User: The target is a Tetratrico peptide repeat group 5 domain-containing protein from Bacilli.

Target sequence: MSSEELEDALLGLGSTYRTLGEYEKSKQIFLKGMETYPDNKAIQTFYAMTLYNLKEHSKAMEILLNCLTETTKDPAILSYRKAIDFYSNQLDRLWK

Starting nanobody, numbered sequentially: QVQLQESGGGLVQAGGSLRLSCAASGNSRLIRDMGWYRQAPGKEREFVAAIVWDDETLYADSVKGRFTISRDNAKNTVYLQMNSLKPEDTAVYYCASMLPMYWGQGTQVTVSS

Here is the predicted structure of the unmutated complex.
């Protein structure tokens, strides 16, 4: 199996476990996928969906916001990159 | 794209057996993780069995020990061997690819008491 085939297979397997309700197995597969392919933003995105199912909502949002700012070409989003990065790991903070 | 064609459904008496087949065509990446779902009248579609890229299999508790999923990679075909059938197994059975989710047309399985 080529490196590209393994990359796609790990994403597919993790997503399959998630859709079958095997959330912890899905998490472990996506963690392996991110360890092996740390620049693959698709794997990170699907990992975040599994975290949502596991009720790790703040972590899921942090990953997705980081993926958004790292991959977007939308100039409006890019103009707020520093703000989004600043808030992405503080989502549980109560603001006044 | 993926095309999935189920076959092998029919009418069978309780205790009997059927073997469903799913011929898959299209991008080999998209047919790597395959499964079977079923939908009885008035119920939501439910998971039955899956076979994933390293040949690991998963089964719903209600069919474990009675149903076996397998595949023939040379034919791009996934099978569901259904033994010890019960009237509650009556449903339309759908072959599915798992990412993105594609569905076949379904094949009717009717288990008479």
């Amino acid at each position: 199996m080529s490196s590209e085939e393994l990359e796609d297979a790990l994403l597919g397997l993790g997503s399959t476990y998630r859709t079958l309700g095997e959330y912890e197995k899905s998490k472990q597969i996506f963690l392996k996928g991110m360890e092996t392919y740390p620049d693959n933003k698709a794997i990170q995105t699907f990992y975040a969906m599994t975290l949502y199912n596991l009720k790790e909502h703040s972590k899921a949002m942090e990953i997705l916001l980081n993926c958004l700012t790292e991959t977007t070409k939308d100039p409006a989003i890019l103009s707020y990159r520093k703000a989004i990065d600043f808030y992405s790991n503080q989502l549980d903070r109560l603001w006044k | 794209q993926v095309q999935l064609q189920e076959s092998g459904g029919g009418l069978v008496q309780a205790g009997g057996s059927l073997r469903l087949s799913c011929a898959a065509s299209g991008n080999s990446r998209l047919i790597r993780d395959m499964g079977w779902y079923r939908q009885a009248p008035g119920k939501e579609r439910e998971f039955v069995a899956a076979i994933v890229w390293d040949d690991e299999t998963l089964y719903a508790d209600s069919v474990k020990g009675r149903f076996t999923i397998s595949r023939d990679n040379a034919k791009n075909t996934v099978y569901l061997q259904m033994n010890s059938l019960k009237p509650e197994d009556t449903a339309v059975y759908y072959c599915a690819s798992m990412l993105p989710m594609y569905w076949g047309q379904g094949t009717q399985v009717t288990v008479s008491s």

Advisor: All structures and binding outcomes here are computed rather than measured.

User: What does R29Y in the binder's CDR1 do?

Advisor: It is predicted to be damaging. Binder R29 lies against target D8 and forms a salt bridge with it, and the variant cannot be placed reliably on the target. Tyrosine has no positive charge to offer, which probably explains the loss. The starting sequence remains the working design.

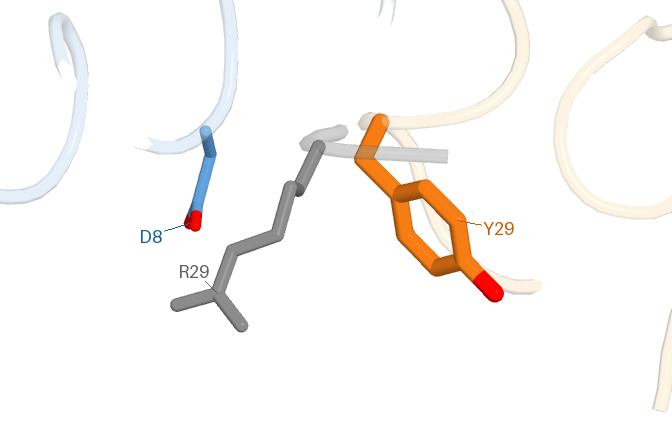
Binder R29Y near target D8, with the old side chain in gray, the new one in orange and target residues in blue. Only one of the repeated predictions is pictured each time, with dashes for its possible hydrogen bonds; a bond that most other predictions lack is treated as absent in the text.

User: And V52E, in CDR2?

Advisor: This substitution is expected to reduce affinity, so V52 stays. The valine rests on target L13, whereas the glutamate variant has no dependable pose. Putting a charge against a leucine likely costs hydration without supplying a polar partner.

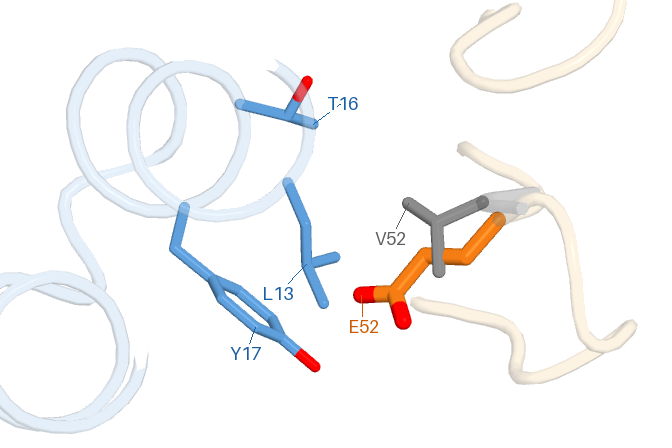
V52E, laid onto the earlier pose, with target L13, T16 and Y17.

User: How does A50T+E56D, both in CDR2, fare?

Advisor: The pair is computed to be unfavorable and is dropped. Binder A50 only grazes target L20, and binder E56 hydrogen-bonds to target Y17. The variant's position is uncertain, and this comparison alone cannot say which change is responsible.

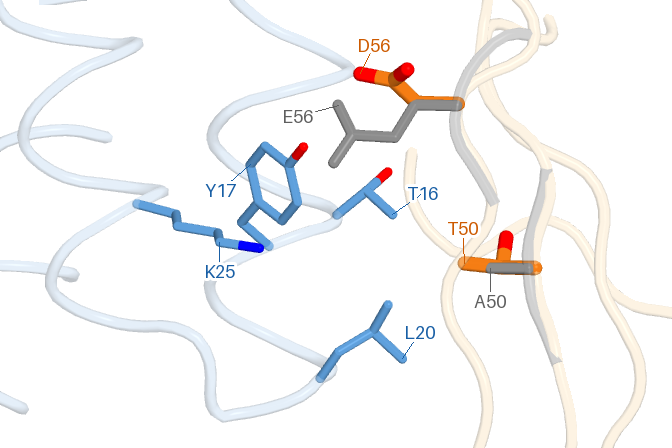
A50T+E56D, laid onto the earlier pose, with target T16, Y17, L20 and K25.

User: What about E56D alone?

Advisor: The predicted effect is positive, and E56D enters the working design. Aspartate keeps the hydrogen bond to target Y17, so the contacts do not explain the gain, though a shorter side chain may lose less freedom on binding. The result points to A50T as the problem in the previous pair, perhaps because a branched residue fits poorly there.

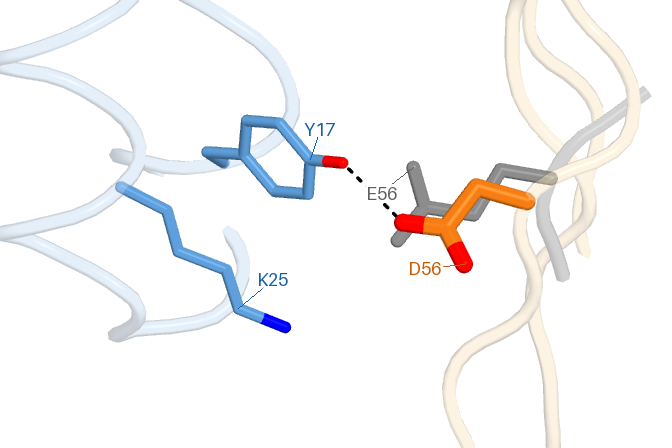
E56D with target Y17 and K25.

User: What happens with R29K+R32F+M98Q?

Advisor: It is expected to hurt badly and is set aside. In CDR1, binder R29 and R32 both form salt bridges with target D8, and R32 also touches target A9. In CDR3, M98 covers target T16 and L20. No trustworthy pose emerges after the changes. Losing a charge and making position 98 polar could both matter, but their effects are not separated.

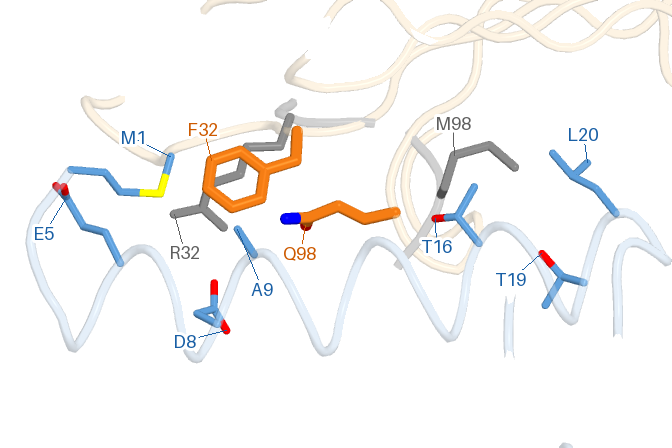
R32F and M98Q, laid onto the earlier pose, with target D8, A9, T16 and L20.

User: And R32S+D33N+L99F?

Advisor: This variant is predicted to be advantageous, and all three substitutions carry forward. Binder L99 reaches only target F46, while F99 spreads across target L11, G12, S15 and F46. Binder S32 gives up the arginine's contacts with target D8 and A9, and binder N33 still leans on target T16 without the aspartate's hydrogen bond. Target Y17 gains a contact with binder V52 and loses one with binder L58.

Glycine leaves room on a helix surface for a flat ring, so F99 is a plausible source of the gain, although no variant isolates it.

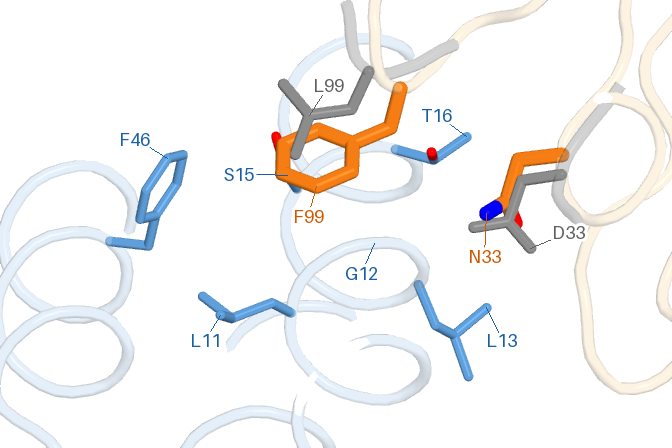
L99F and D33N with target L11, G12, S15, T16 and F46.

User: What does N33R+D54S+F99G do?

Advisor: The predicted effect is strongly negative, leaving the working design unchanged. Binder N33 sits on target T16, binder D54 in CDR2 on target L13, and binder F99 on the patch around target G12. The variant has no well-defined placement. Glycine removes the whole ring and arginine may crowd position 33, but neither can be blamed individually.

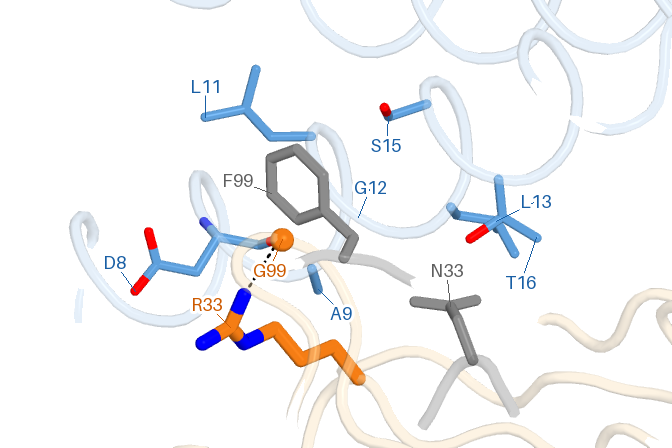
F99G and N33R with target L11, G12, L13, S15 and T16.

User: How about D54Y?

Advisor: It is expected to reduce affinity, so D54 is retained. The aspartate lies against target L13, which the tyrosine only brushes despite its size. Binder N33 gains a hydrogen bond to the backbone of target G12, but binder L58 loses target L20. The ring may shift the binder enough to loosen useful packing.

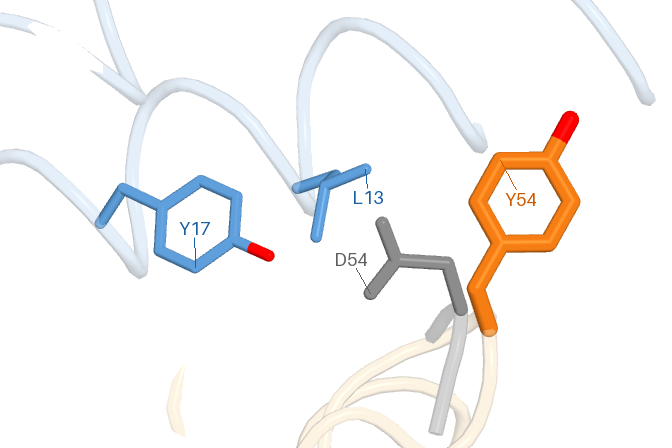
D54Y with target L13 and Y17.

User: And N33Y+D54E+F99L?

Advisor: This combination is computed to be highly unfavorable and is discarded. It alters the binder residues touching target T16, L13 and the G12 patch, and the resulting pose is unreliable. Leucine at 99 is compatible with a defined interface in the starting design, so the larger residues at 33 and 54 may share the responsibility.

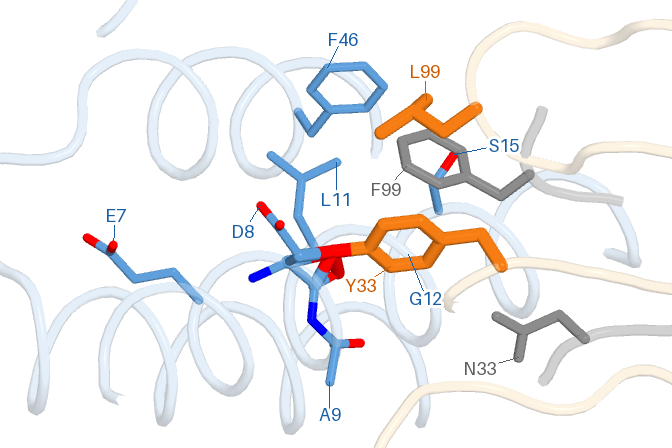
F99L and N33Y with target D8, A9, L11, G12, S15 and F46.

User: What about F99R?

Advisor: It is predicted to be severely damaging, and F99 stays. The ring covers target L11, G12, S15 and F46, whereas the arginine variant settles into no convincing pose. This uncharged patch probably cannot compensate for burying a positive charge.

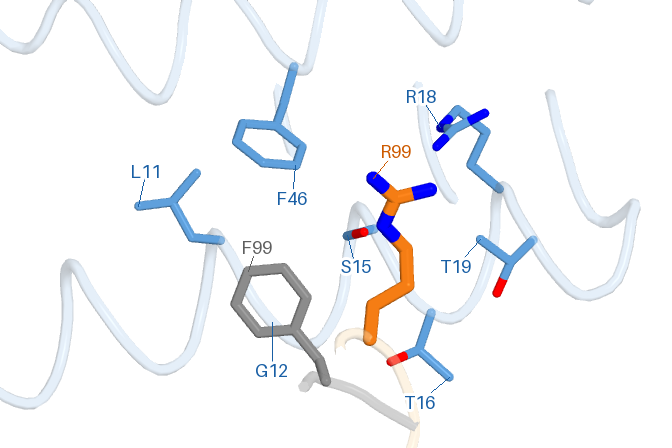
F99R, laid onto the earlier pose, with target L11, G12, S15, R18 and F46.

User: How does N33R+D56E+F99G compare?

Advisor: A large drop in affinity is expected, so nothing is adopted. In the working design, binder D56 hydrogen-bonds to target Y17 and forms a salt bridge with target K25. The variant lengthens that acid, replaces the asparagine on target T16 and strips away the ring at 99, leaving its placement in doubt. N33R+F99G also appears in an earlier variant with a large predicted loss, which casts suspicion on that pair.

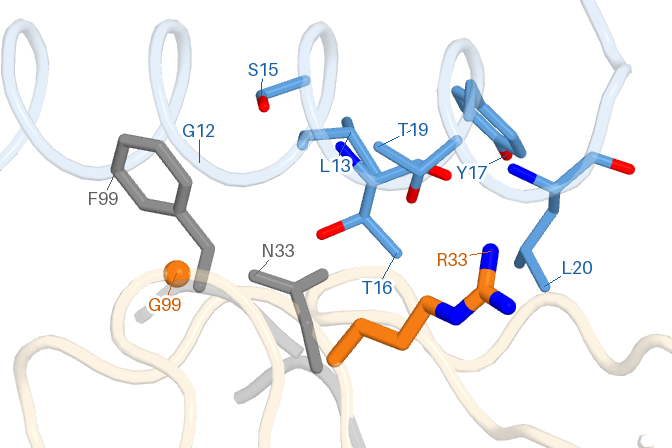
F99G and N33R, laid onto the earlier pose, with target G12, L13, S15 and T16.

User: And F99Y?

Advisor: It is predicted to be tolerated, with about the same affinity, and the working design keeps F99. Tyrosine still covers target L11, G12 and S15, though it loses target F46. This suggests that a ring lying on the helix matters more than that particular contact.

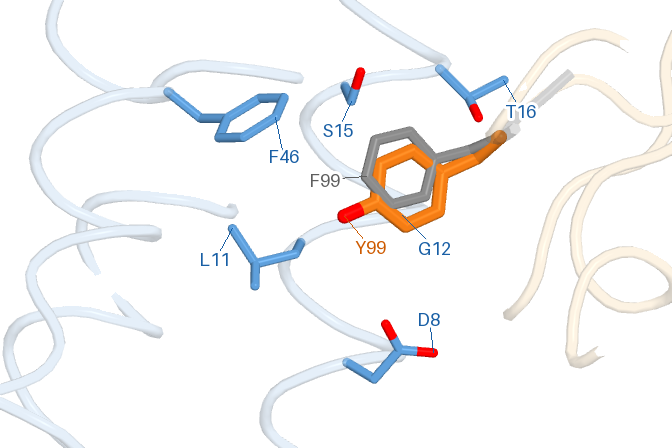
F99Y with target L11, G12, S15 and F46.

User: What comes of V52L+D56Y?

Advisor: The pair is expected to enhance affinity, and both join the working design. Binder V52 touches target L13 and Y17, and L52 extends that reach to target T16 and L20. Binder Y56 trades the aspartate's hydrogen bond and salt bridge for packing against target Y17 and K25, while binder L58 loses target E22. Broader nonpolar contact seems to outweigh the lost polar bonds, though each substitution's share is unknown.

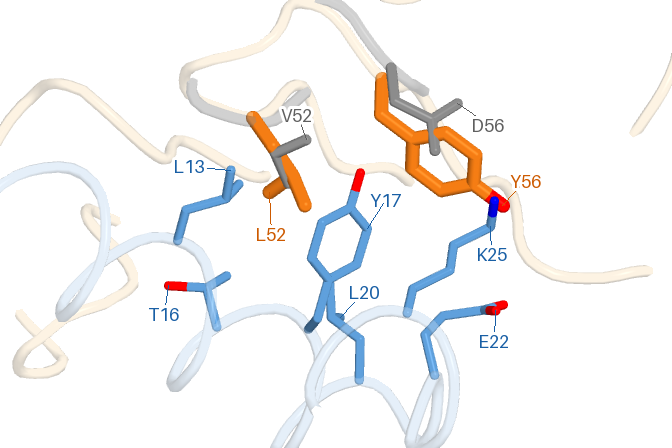
V52L+D56Y with target L13, T16, Y17, L20 and K25.

User: What does Y56R do?

Advisor: It is computed to be very unfavorable, so Y56 remains. The tyrosine rests against target Y17 and K25, and with arginine the pose becomes uncertain. Since both acids and tyrosine are accommodated here, repulsion from target K25 is a reasonable explanation.

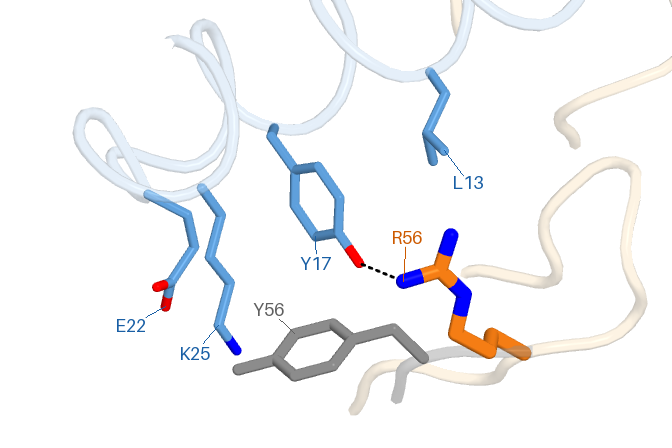
Y56R with target Y17, E22 and K25.

User: And R29K+W53N?

Advisor: These are expected to hurt greatly and are not kept. Binder W53 in CDR2 spans target M1, L6, A9 and L13, and binder R29 pairs with target D8. The variant cannot be positioned with confidence. Lysine preserves the charge, while a small polar asparagine could hardly cover that hydrophobic surface, so W53N is the likelier cause, though it is not tested alone.

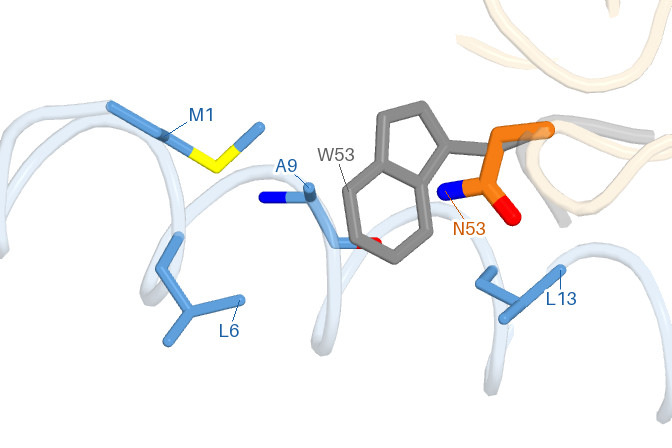
W53N, laid onto the earlier pose, with target M1, L6, A9 and L13.

User: How about M98N?

Advisor: The predicted effect is sharply negative, and M98 is retained. Methionine lies across target T16 and L20, while the asparagine variant lacks a credible pose. A short amide probably matches neither the reach nor the nonpolar character this site favors.

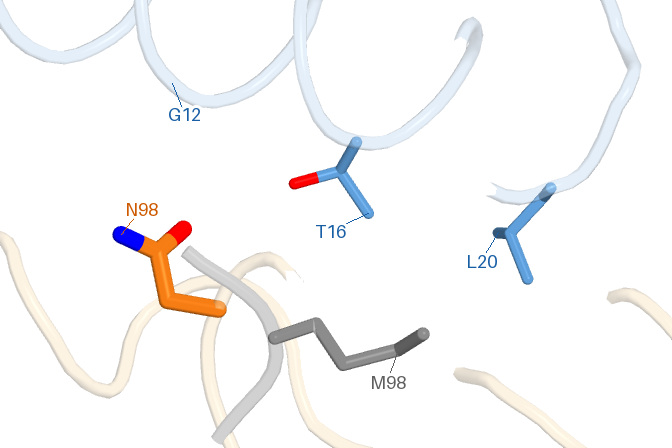
M98N, laid onto the earlier pose, with target G12, T16 and L20.

User: What happens with N33Y+A50S?

Advisor: Affinity is expected to fall steeply, so the working design stands. Binder N33 contacts target T16, binder A50 just reaches target L20, and the variant's binding mode is unresolved. Every variant with tyrosine or arginine at 33 fares badly, hinting at limited room, but each carries other changes too.

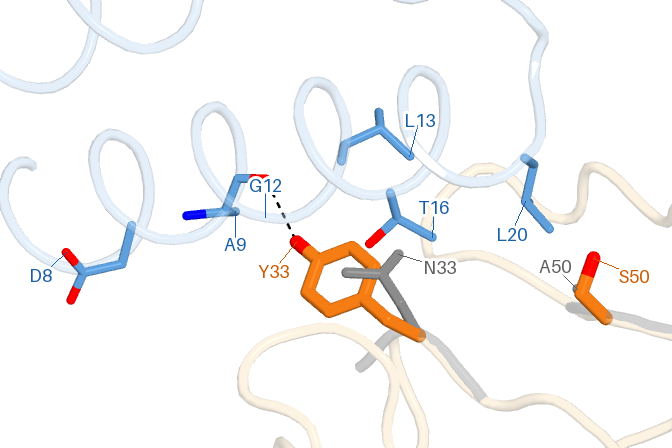
N33Y+A50S with target G12, L13, T16 and L20.

User: And R29E+N33G+L58I?

Advisor: This is predicted to be heavily damaging and is left out. It reverses the charge facing target D8, removes the side chain on target T16 and reshapes the CDR2 leucine on target L20. No reliable pose results. Repulsion between binder E29 and target D8 is plausible, but the other changes may contribute.

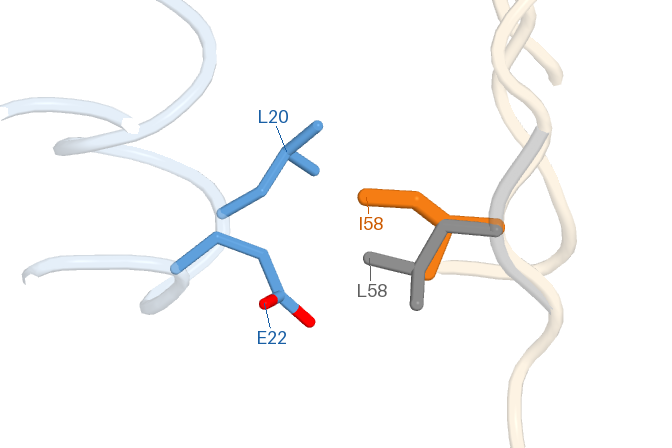
L58I, laid onto the earlier pose, with target L20 and E22.

User: What about N33G+Y56H+M98V?

Advisor: It is computed to be markedly unfavorable and is not adopted. Binder G33 hardly reaches target T16. Binder H56 keeps the packing on target Y17 and K25 and adds a hydrogen bond to K25, while binder V98 retains target T16 and L20 and adds T19.

Elsewhere, binder S32, L58 and F99 pick up target G12, E22 and T16, respectively, but binder R29 loses its packing on target D8 and binder L52 loses target L20. The contacts do not readily explain so large a decline, and adding new ones evidently need not improve the prediction.

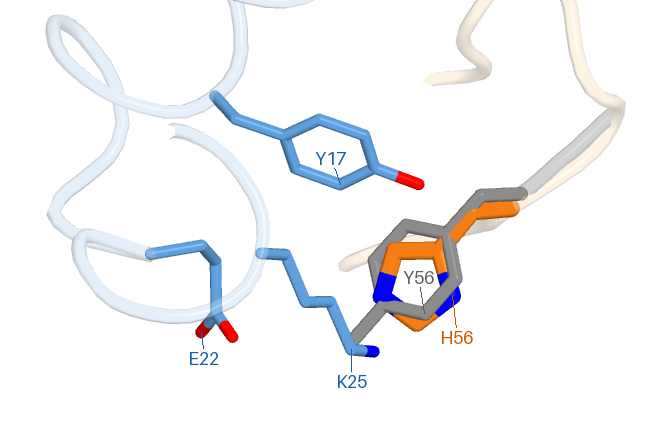
Y56H with target Y17, E22 and K25.

User: Which design comes out best, and what does this target want from a binder?

Advisor: The best carries R32S+D33N+V52L+E56Y+L99F relative to the start. It is predicted to bind far better, with a confidently modelled interface.

Its sequence is: QVQLQESGGGLVQAGGSLRLSCAASGNSRLISNMGWYRQAPGKEREFVAAILWDDYTLYADSVKGRFTISRDNAKNTVYLQMNSLKPEDTAVYYCASMFPMYWGQGTQVTVSS

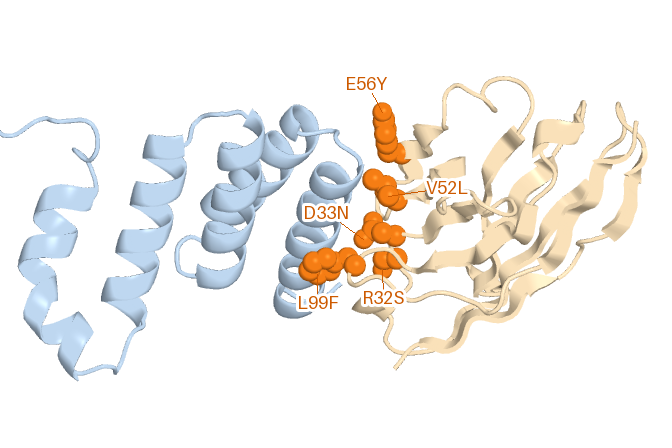
The whole final complex, with the target in pale blue, the binder in pale orange and side chains that differ from the start as orange spheres.

The predictions favor broad nonpolar coverage of the target's helical surface. That means phenylalanine or tyrosine at binder 99 over target L11, G12 and S15, tryptophan at 53 over target M1, L6, A9 and L13, and methionine at 98 on target T16 and L20. Leucine at 52 and tyrosine at 56 are favored as a pair around target Y17, while binder L58 and framework F47 also cover target L20.

Among polar residues, they favor keeping binder R29 opposite target D8, a modest side chain such as asparagine at 33 against target T16, and binder D54, which in the final model packs against target L13 and Y17 and hydrogen-bonds to Y17. The salt bridges from binder 32 and 56 appear dispensable when packing grows.

They argue against glutamate at 52, arginine at 56 or 99, asparagine at 98 and tyrosine at 29 or 54. Threonine at 50, bulky residues or glycine at 33, and loss of the rings at 53 and 99 also look risky, though that evidence comes mostly from combined substitutions.